# Designing a minibinder against a Bacteroidaceae endonuclease domain

A surface that mixes hydrophobic and charged groups poses a chemical problem: a binder must cover the former while leaving the latter access to water or suitable partners. The target here, an endonuclease domain-containing protein from Bacteroidaceae, presented such a surface on a helix rich in lysine and arginine, beside a strand and loop.

Target sequence: MRNELKVWAKSVKDKRNKWIDKNRENLLAHSTKEESILYNNLPKCIKNKCIRQKSITIGNHIYFYDIYIKTSKIAIEIDGGYHSLNKDYDKQRDYLSLKKGITTIRVTNEQVINSEALNDIINHIRAIHYGKLNKNNRLHHI

Starting minibinder, 75 residues: SAYERAIDRLRAQMPDMMRIARETKTPQEFWNALSDDEQNTLKRVLLPPDEADADLSAMAIRETFKFVRKVAARQ

Here is the predicted structure of the unmutated complex.
Amino acid sequence: MRNELKVWAKSVKDKRNKWIDKNRENLLAHSTKEESILYNNLPKCIKNKCIRQKSITIGNHIYFYDIYIKTSKIAIEIDGGYHSLNKDYDKQRDYLSLKKGITTIRVTNEQVINSEALNDIINHIRAIHYGKLNKNNRLHHI
Amino acid sequence: SAYERAIDRLRAQMPDMMRIARETKTPQEFWNALSDDEQNTLKRVLLPPDEADADLSAMAIRETFKFVRKVAARQ
């Protein structure tokens, strides 16, 4: 029984990971130009800490963050006008993410393609990222 | 290890899960009929350690129901 349970458990986990990998690959293949623009404009020290299309499980559903900064636990979501029609859903997702220590930054396609707005977004991301790292350092030294 | 202990708890819970699987008709009905302890054991076995507060997916619930029914049929 014990070995059979372990073999079975591994098979279920492998099916889950395969589904995640396939869906992540598909999302990466169909990523928007705005997503690529924002990602490519991140400072190199932050970009090197990013995972694109990072999976997260909330409730019984698996979702994918557009860009996730793993060291500071920041999710960046790039919303077109269509996504604004689901703001209660987005609020719930962001709340549950925050309970896991994940801060969500939501930006629009229009902000990403405007060079001045993009610079403001990048500076905002930098400020939150280093702010969270500084809090983590203070907690470790206590 | 915490994983090995969860496997041992799951093994001990299998007779109760087999009874529930015989009494239910759908994967969701099976899952809903499990105790909190049984649900938590399955989460610890089937989820990564860093997702301790996540729920099981519909796929994982279906795979569990299928497996428990298969084991019950051998009894």

All structures and binding changes described here were computational predictions rather than experimental observations. Each candidate carried one replacement in the binder and was compared with the incumbent, the best design up to that point.

## The face against the target helix

The first candidate, M17L in binder helix 1, scored about level with the starting design, which remained the incumbent. Neither methionine nor leucine touched the target consistently, so the exchange had little at the interface to alter.

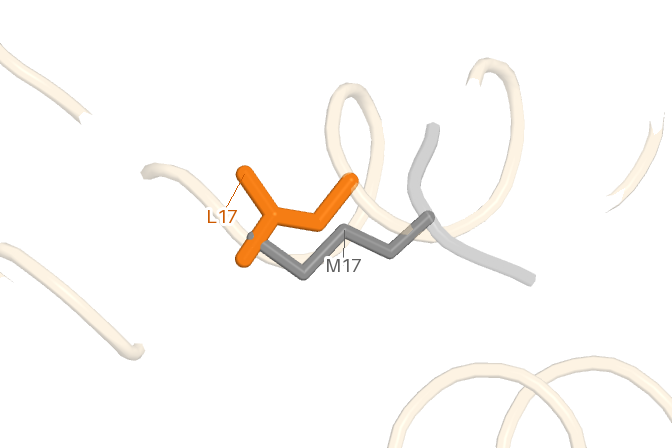
M17L, with no target residue near enough to draw; close-ups show the old side chain in gray, the new one in orange and target residues in blue. Here and below, any dashes link polar atoms that lie close in one sampled model; the text follows the consensus of the predictions, so the two can differ.

V45R, in helix 3, was predicted to be harmful. Valine had only grazed target A9 and K13. Arginine packed against A9, and binder L42 gained contact with target W8, but the new positive charge lay close to K13. Repulsion probably outweighed the added packing.

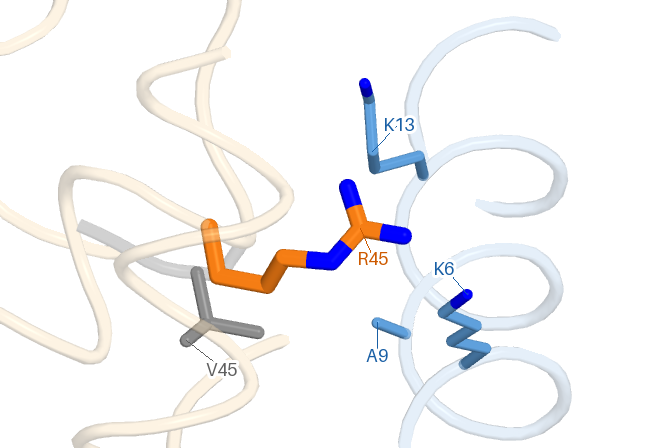
V45R with target K6, A9 and K13.

E63D, in helix 4, was predicted to be harmless but offered no advantage. The shorter aspartate kept the salt bridge to target K15 and gave up glutamate's packing on target V12, a contact that was apparently dispensable.

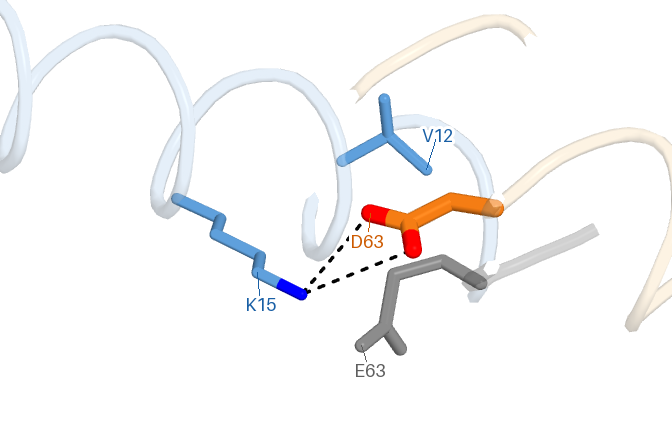
E63D with target V12 and K15.

R74I, near the end of helix 4, also scored level with the incumbent. Arginine had formed a salt bridge with target E4, whereas isoleucine made no lasting contact. An ion pair at the edge of an interface competes with water and may contribute little.

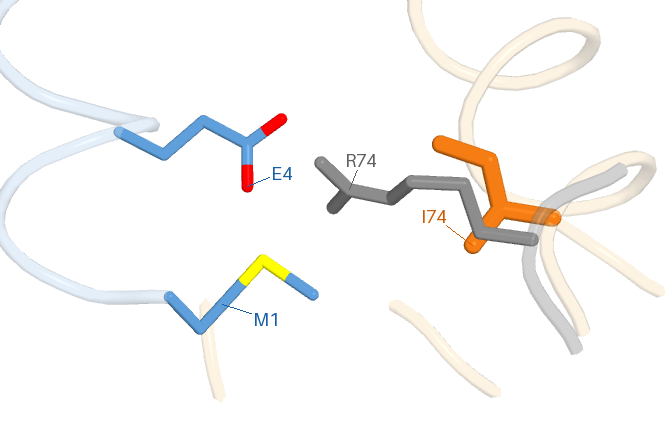
R74I with target M1 and E4.

Replacing the arginine at position 11 of helix 1, R11Q, left the prediction essentially unchanged. Arginine had packed on target M1, R2 and L5, with its charge close to that of R2. Glutamine kept the packing, removed the like charge and hydrogen-bonded to the R2 backbone. Binder E51 and D53 gained polar contacts while binder I7 lost target L5, with no net benefit. The starting design stayed in place.

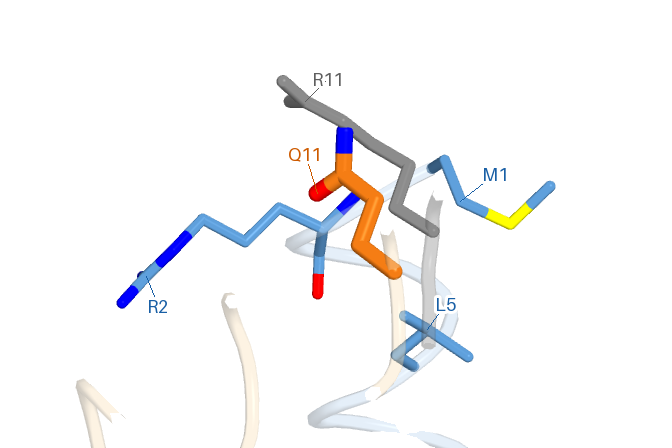
R11Q with target M1, R2 and L5.

## The binder loop and its flanking helices

A60Q, in helix 4, scored above the starting design and became the incumbent. Alanine had scarcely reached target V12, but glutamine packed against both V12 and R16, probably filling space without adding charge. The binder loop also engaged more closely: D53 made a backbone hydrogen bond to target K100, and D55 packed on target T57 and paired with its backbone. Some of the gain may therefore have been indirect.

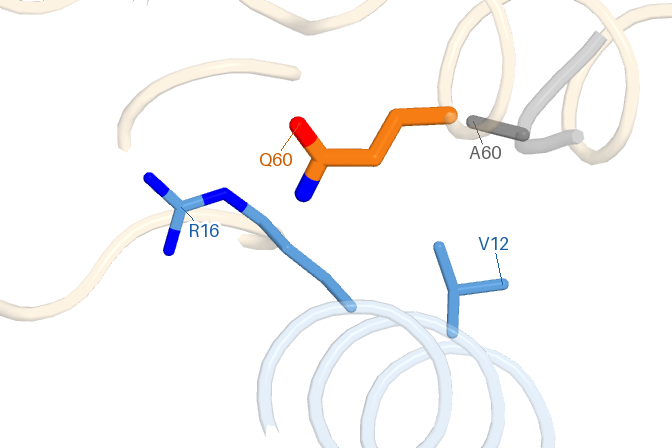
A60Q with target V12 and R16.

The neighboring replacement M59L was predicted to be harmless and was not retained. Methionine had lain against target K15 and R16, while leucine reached only K15. Binder E63 added packing on K15, and binder M14 lost target L5. These small shifts may have offset one another.

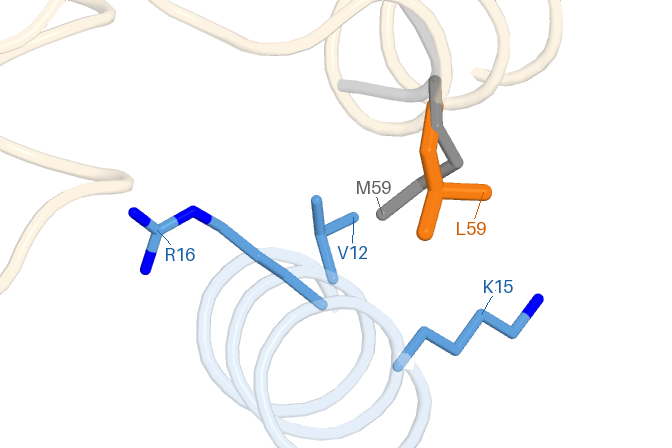
M59L with target V12, K15 and R16.

D55V, in the loop, scored far below the incumbent. Aspartate had packed on target T57, paired with it backbone to backbone, hydrogen-bonded to the backbone of target G59 and formed a salt bridge with target K100. Valine merely packed on G59, and binder L56 lost its backbone hydrogen bond to target N60. The carboxylate appeared to anchor the loop, a job that a hydrocarbon side chain could not take over.

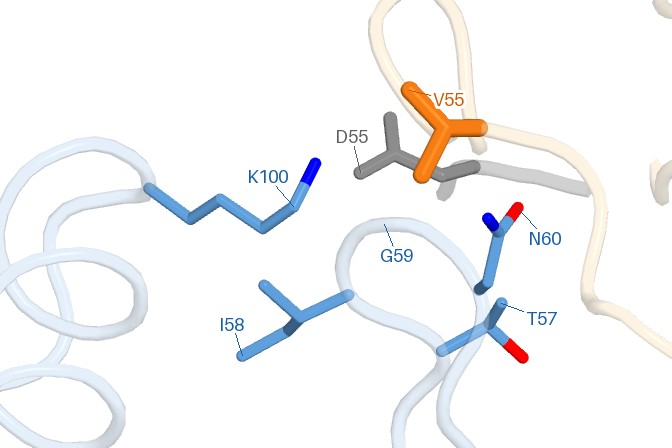
D55V with target T57, I58, G59, N60 and K100.

L46I, in helix 3, was predicted to be harmful. Leucine had covered target W8, A9 and V12; isoleucine kept W8 and V12 but lost A9. New packing by binder Y3, I7 and L42 did not compensate. Because these side chains are isomers, the result pointed to shape: isoleucine branches nearer the backbone and probably fitted this hydrophobic patch less well.

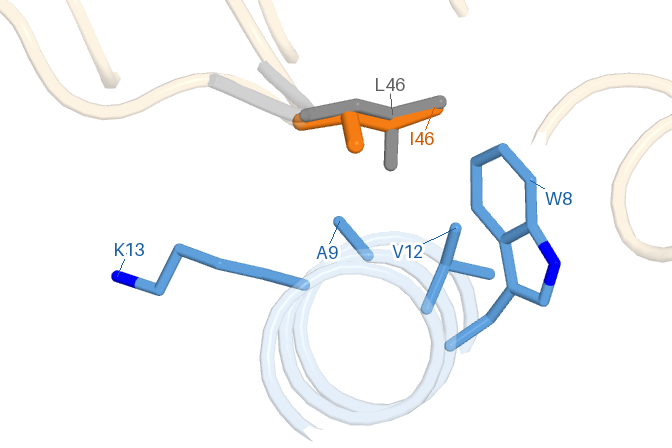
L46I with target W8, A9, V12 and K13.

The loop replacement A54Q scored above the incumbent and was carried forward alongside Q60. Alanine had just brushed target T57. Glutamine hydrogen-bonded to target R16 and T57, including the T57 backbone, and packed on target I56, while binder D55 gained packing on target I58. An amide can both donate and accept hydrogen bonds, which probably suited it to bridging the target's helix and strand.

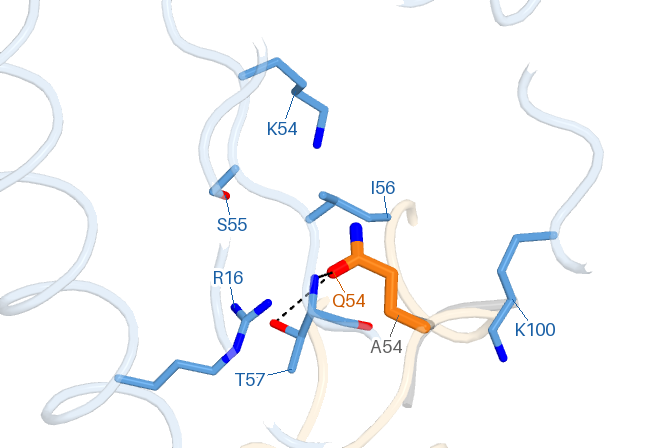
A54Q with target R16, K54, S55, I56, T57 and K100.

## Polar positions across the interface

E4Q, in binder helix 1, scored about the same as the incumbent. Glutamate had made salt bridges with target R2 and K6 and a backbone hydrogen bond to R2; glutamine made only a hydrogen bond to K6. The charge seemed unnecessary, perhaps because binder D8 also offered R2 an acidic partner.

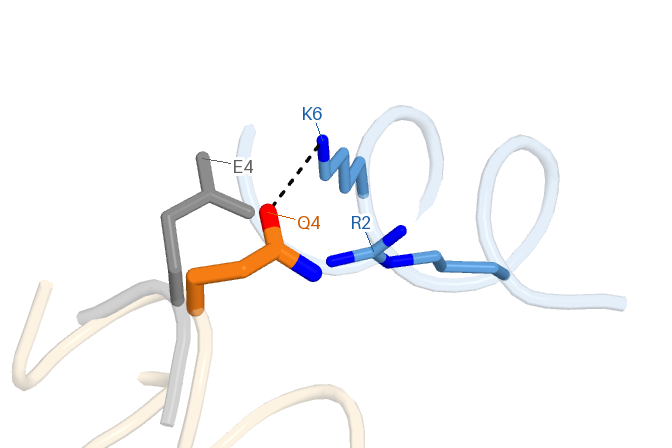
Binder E4Q with target R2 and K6.

Q60R was predicted to be severely harmful. Glutamine had packed on target V12 and R16, but the arginine candidate yielded no reliable bound arrangement, so its contacts could not be read. A larger, positively charged side chain beside R16 plausibly brought crowding and repulsion to a place that had accepted neutral alanine and glutamine.

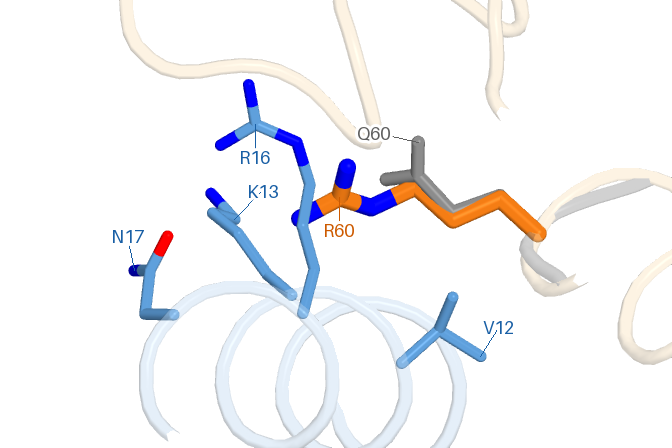
Q60R laid onto the earlier design's pose, with target V12, K13, R16 and N17.

D55Q likewise scored far below the incumbent. Glutamine only skimmed target T57 and N60, giving up aspartate's hydrogen bonds to the T57 and G59 backbones, its packing on I58 and its salt bridge with K100. Taken with D55V, this suggested that polarity alone was insufficient: the site seemed to need aspartate's short reach, its negative charge or both.

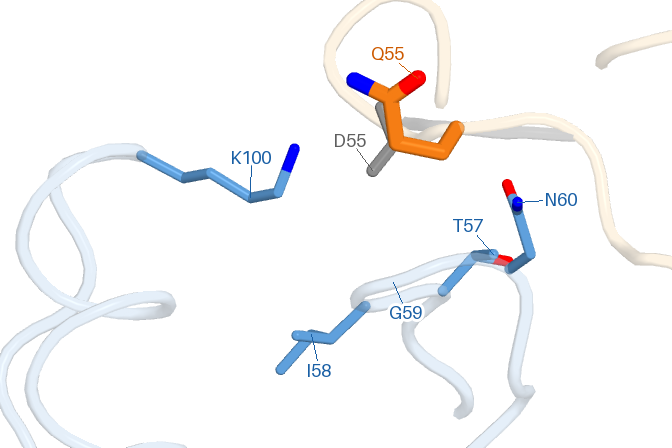
D55Q with target T57, I58, G59, N60 and K100.

## Along helices 1 and 4

R11Q, now made in the design carrying Q54 and Q60, was again predicted to be harmless. Glutamine preserved the packing on target M1, R2 and L5, this time without the hydrogen bond. Removing the like charge near R2 still brought no gain, and arginine stayed.

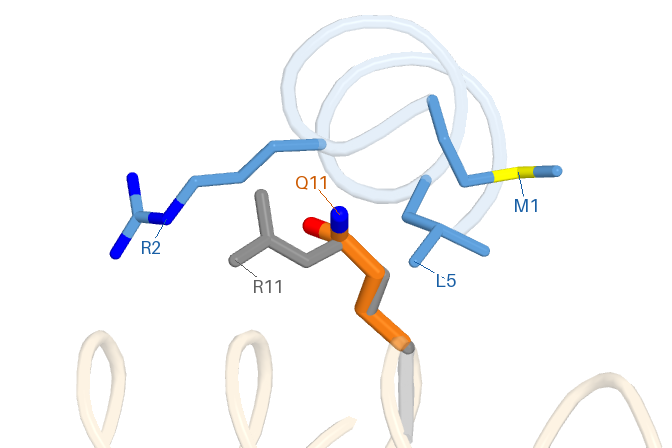
R11Q with target M1, R2 and L5.

F67Y, in helix 4, scored on a par with the incumbent. Both rings packed on target E4, L5 and W8, so the added hydroxyl was evidently accommodated. Binder I61 gained packing on target N60, and binder I7 lost target L5.

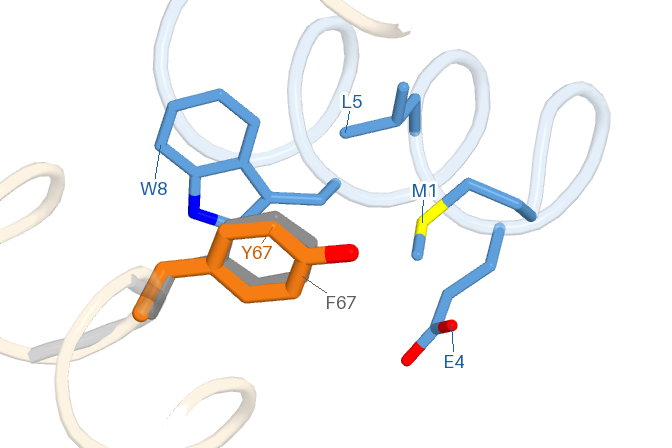
F67Y with target M1, E4, L5 and W8.

Y3H, in helix 1, made no appreciable difference to the prediction. Tyrosine had lightly touched target K6, A9 and K13, and histidine brushed only K13. With such marginal contact, the choice of ring seemed to matter little.

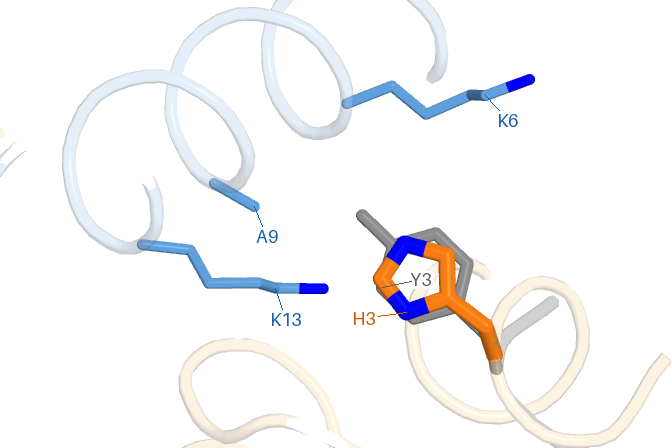
Y3H with target K6, A9 and K13.

R11I was also predicted to be harmless. Isoleucine packed on target R2 and L5 but lost M1, and binder I7 slipped off L5. Charged, neutral polar and hydrophobic residues had thus scored alike at position 11, all keeping contact with R2 and L5.

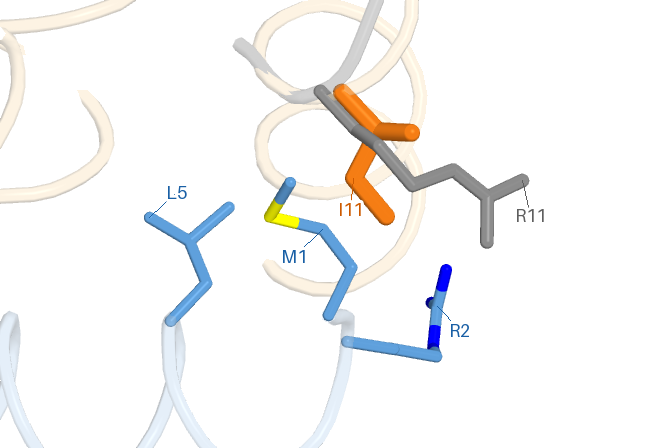
R11I with target M1, R2 and L5.

I61V, in helix 4, scored level with the incumbent. Like isoleucine, valine made only glancing contact with target N60. Binder Q28 gained a hydrogen bond to N60, while binder L56 and E4 lost backbone hydrogen bonds to target N60 and R2, respectively. A slightly smaller hydrophobic residue appeared to suffice.

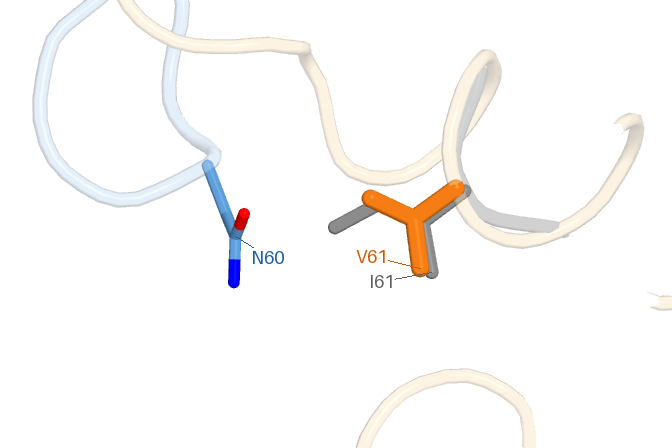
I61V with target N60.

I61D, at the same position, scored far below the incumbent and gave no trustworthy model of the complex. Losing isoleucine's faint contact with target N60 could hardly explain this. Since valine was tolerated, one possibility was that position 61 supported the binder's own hydrophobic packing, which a charged aspartate would disturb.

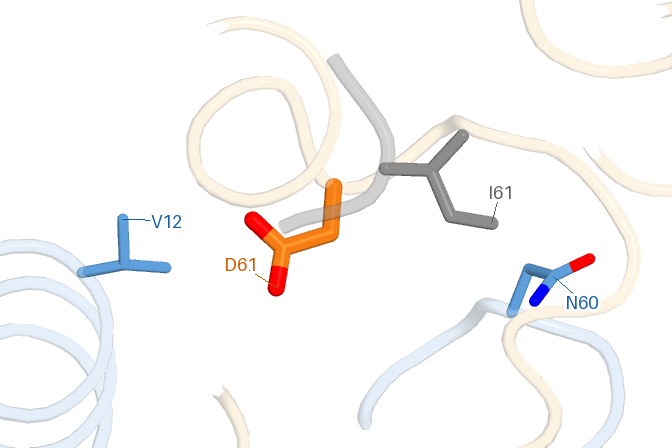
I61D laid onto the earlier design's pose, with target V12 and N60.

## What the site asked of a binder

The best design overall carried A54Q + A60Q. It scored far above the starting design, and its interface was predicted with confidence.

Final sequence: SAYERAIDRLRAQMPDMMRIARETKTPQEFWNALSDDEQNTLKRVLLPPDEADQDLSAMQIRETFKFVRKVAARQ

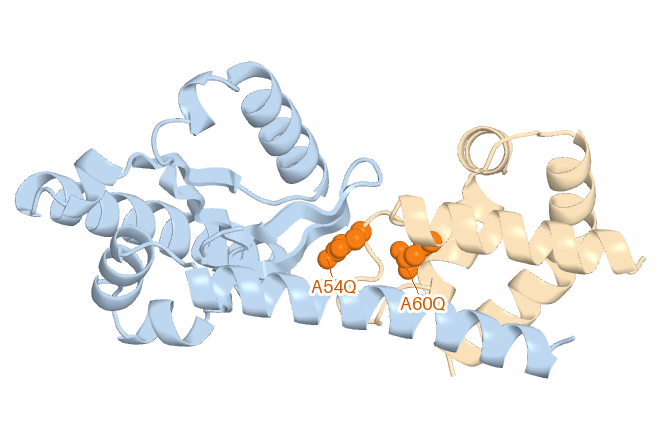
The whole final complex, with the target in pale blue, the binder in pale orange and the side chains that differ from the start as orange spheres.

The predictions favored a binder that covered the target's hydrophobic helical face and fastened a polar loop to the nearby strand. On the helix, binder position 46 fared better with leucine than isoleucine against target W8, A9 and V12, while position 67 accepted either phenylalanine or tyrosine against L5 and W8. Position 60 did best with a neutral glutamine reaching target V12 and R16. In the loop, the preferred residues were glutamine at 54, linking target R16 and T57, and aspartate at 55, engaging the target's T57 to G59 backbone and K100.

The modelled interface tolerated substitutions at binder positions 3, 4, 11, 17, 59, 63 and 74, even when some salt bridges were lost. The changes it disfavored were arginine at 45 or 60, near target K13 and R16, valine or glutamine in place of D55, and aspartate at 61, where a hydrophobic side chain was preferred despite hardly meeting the target.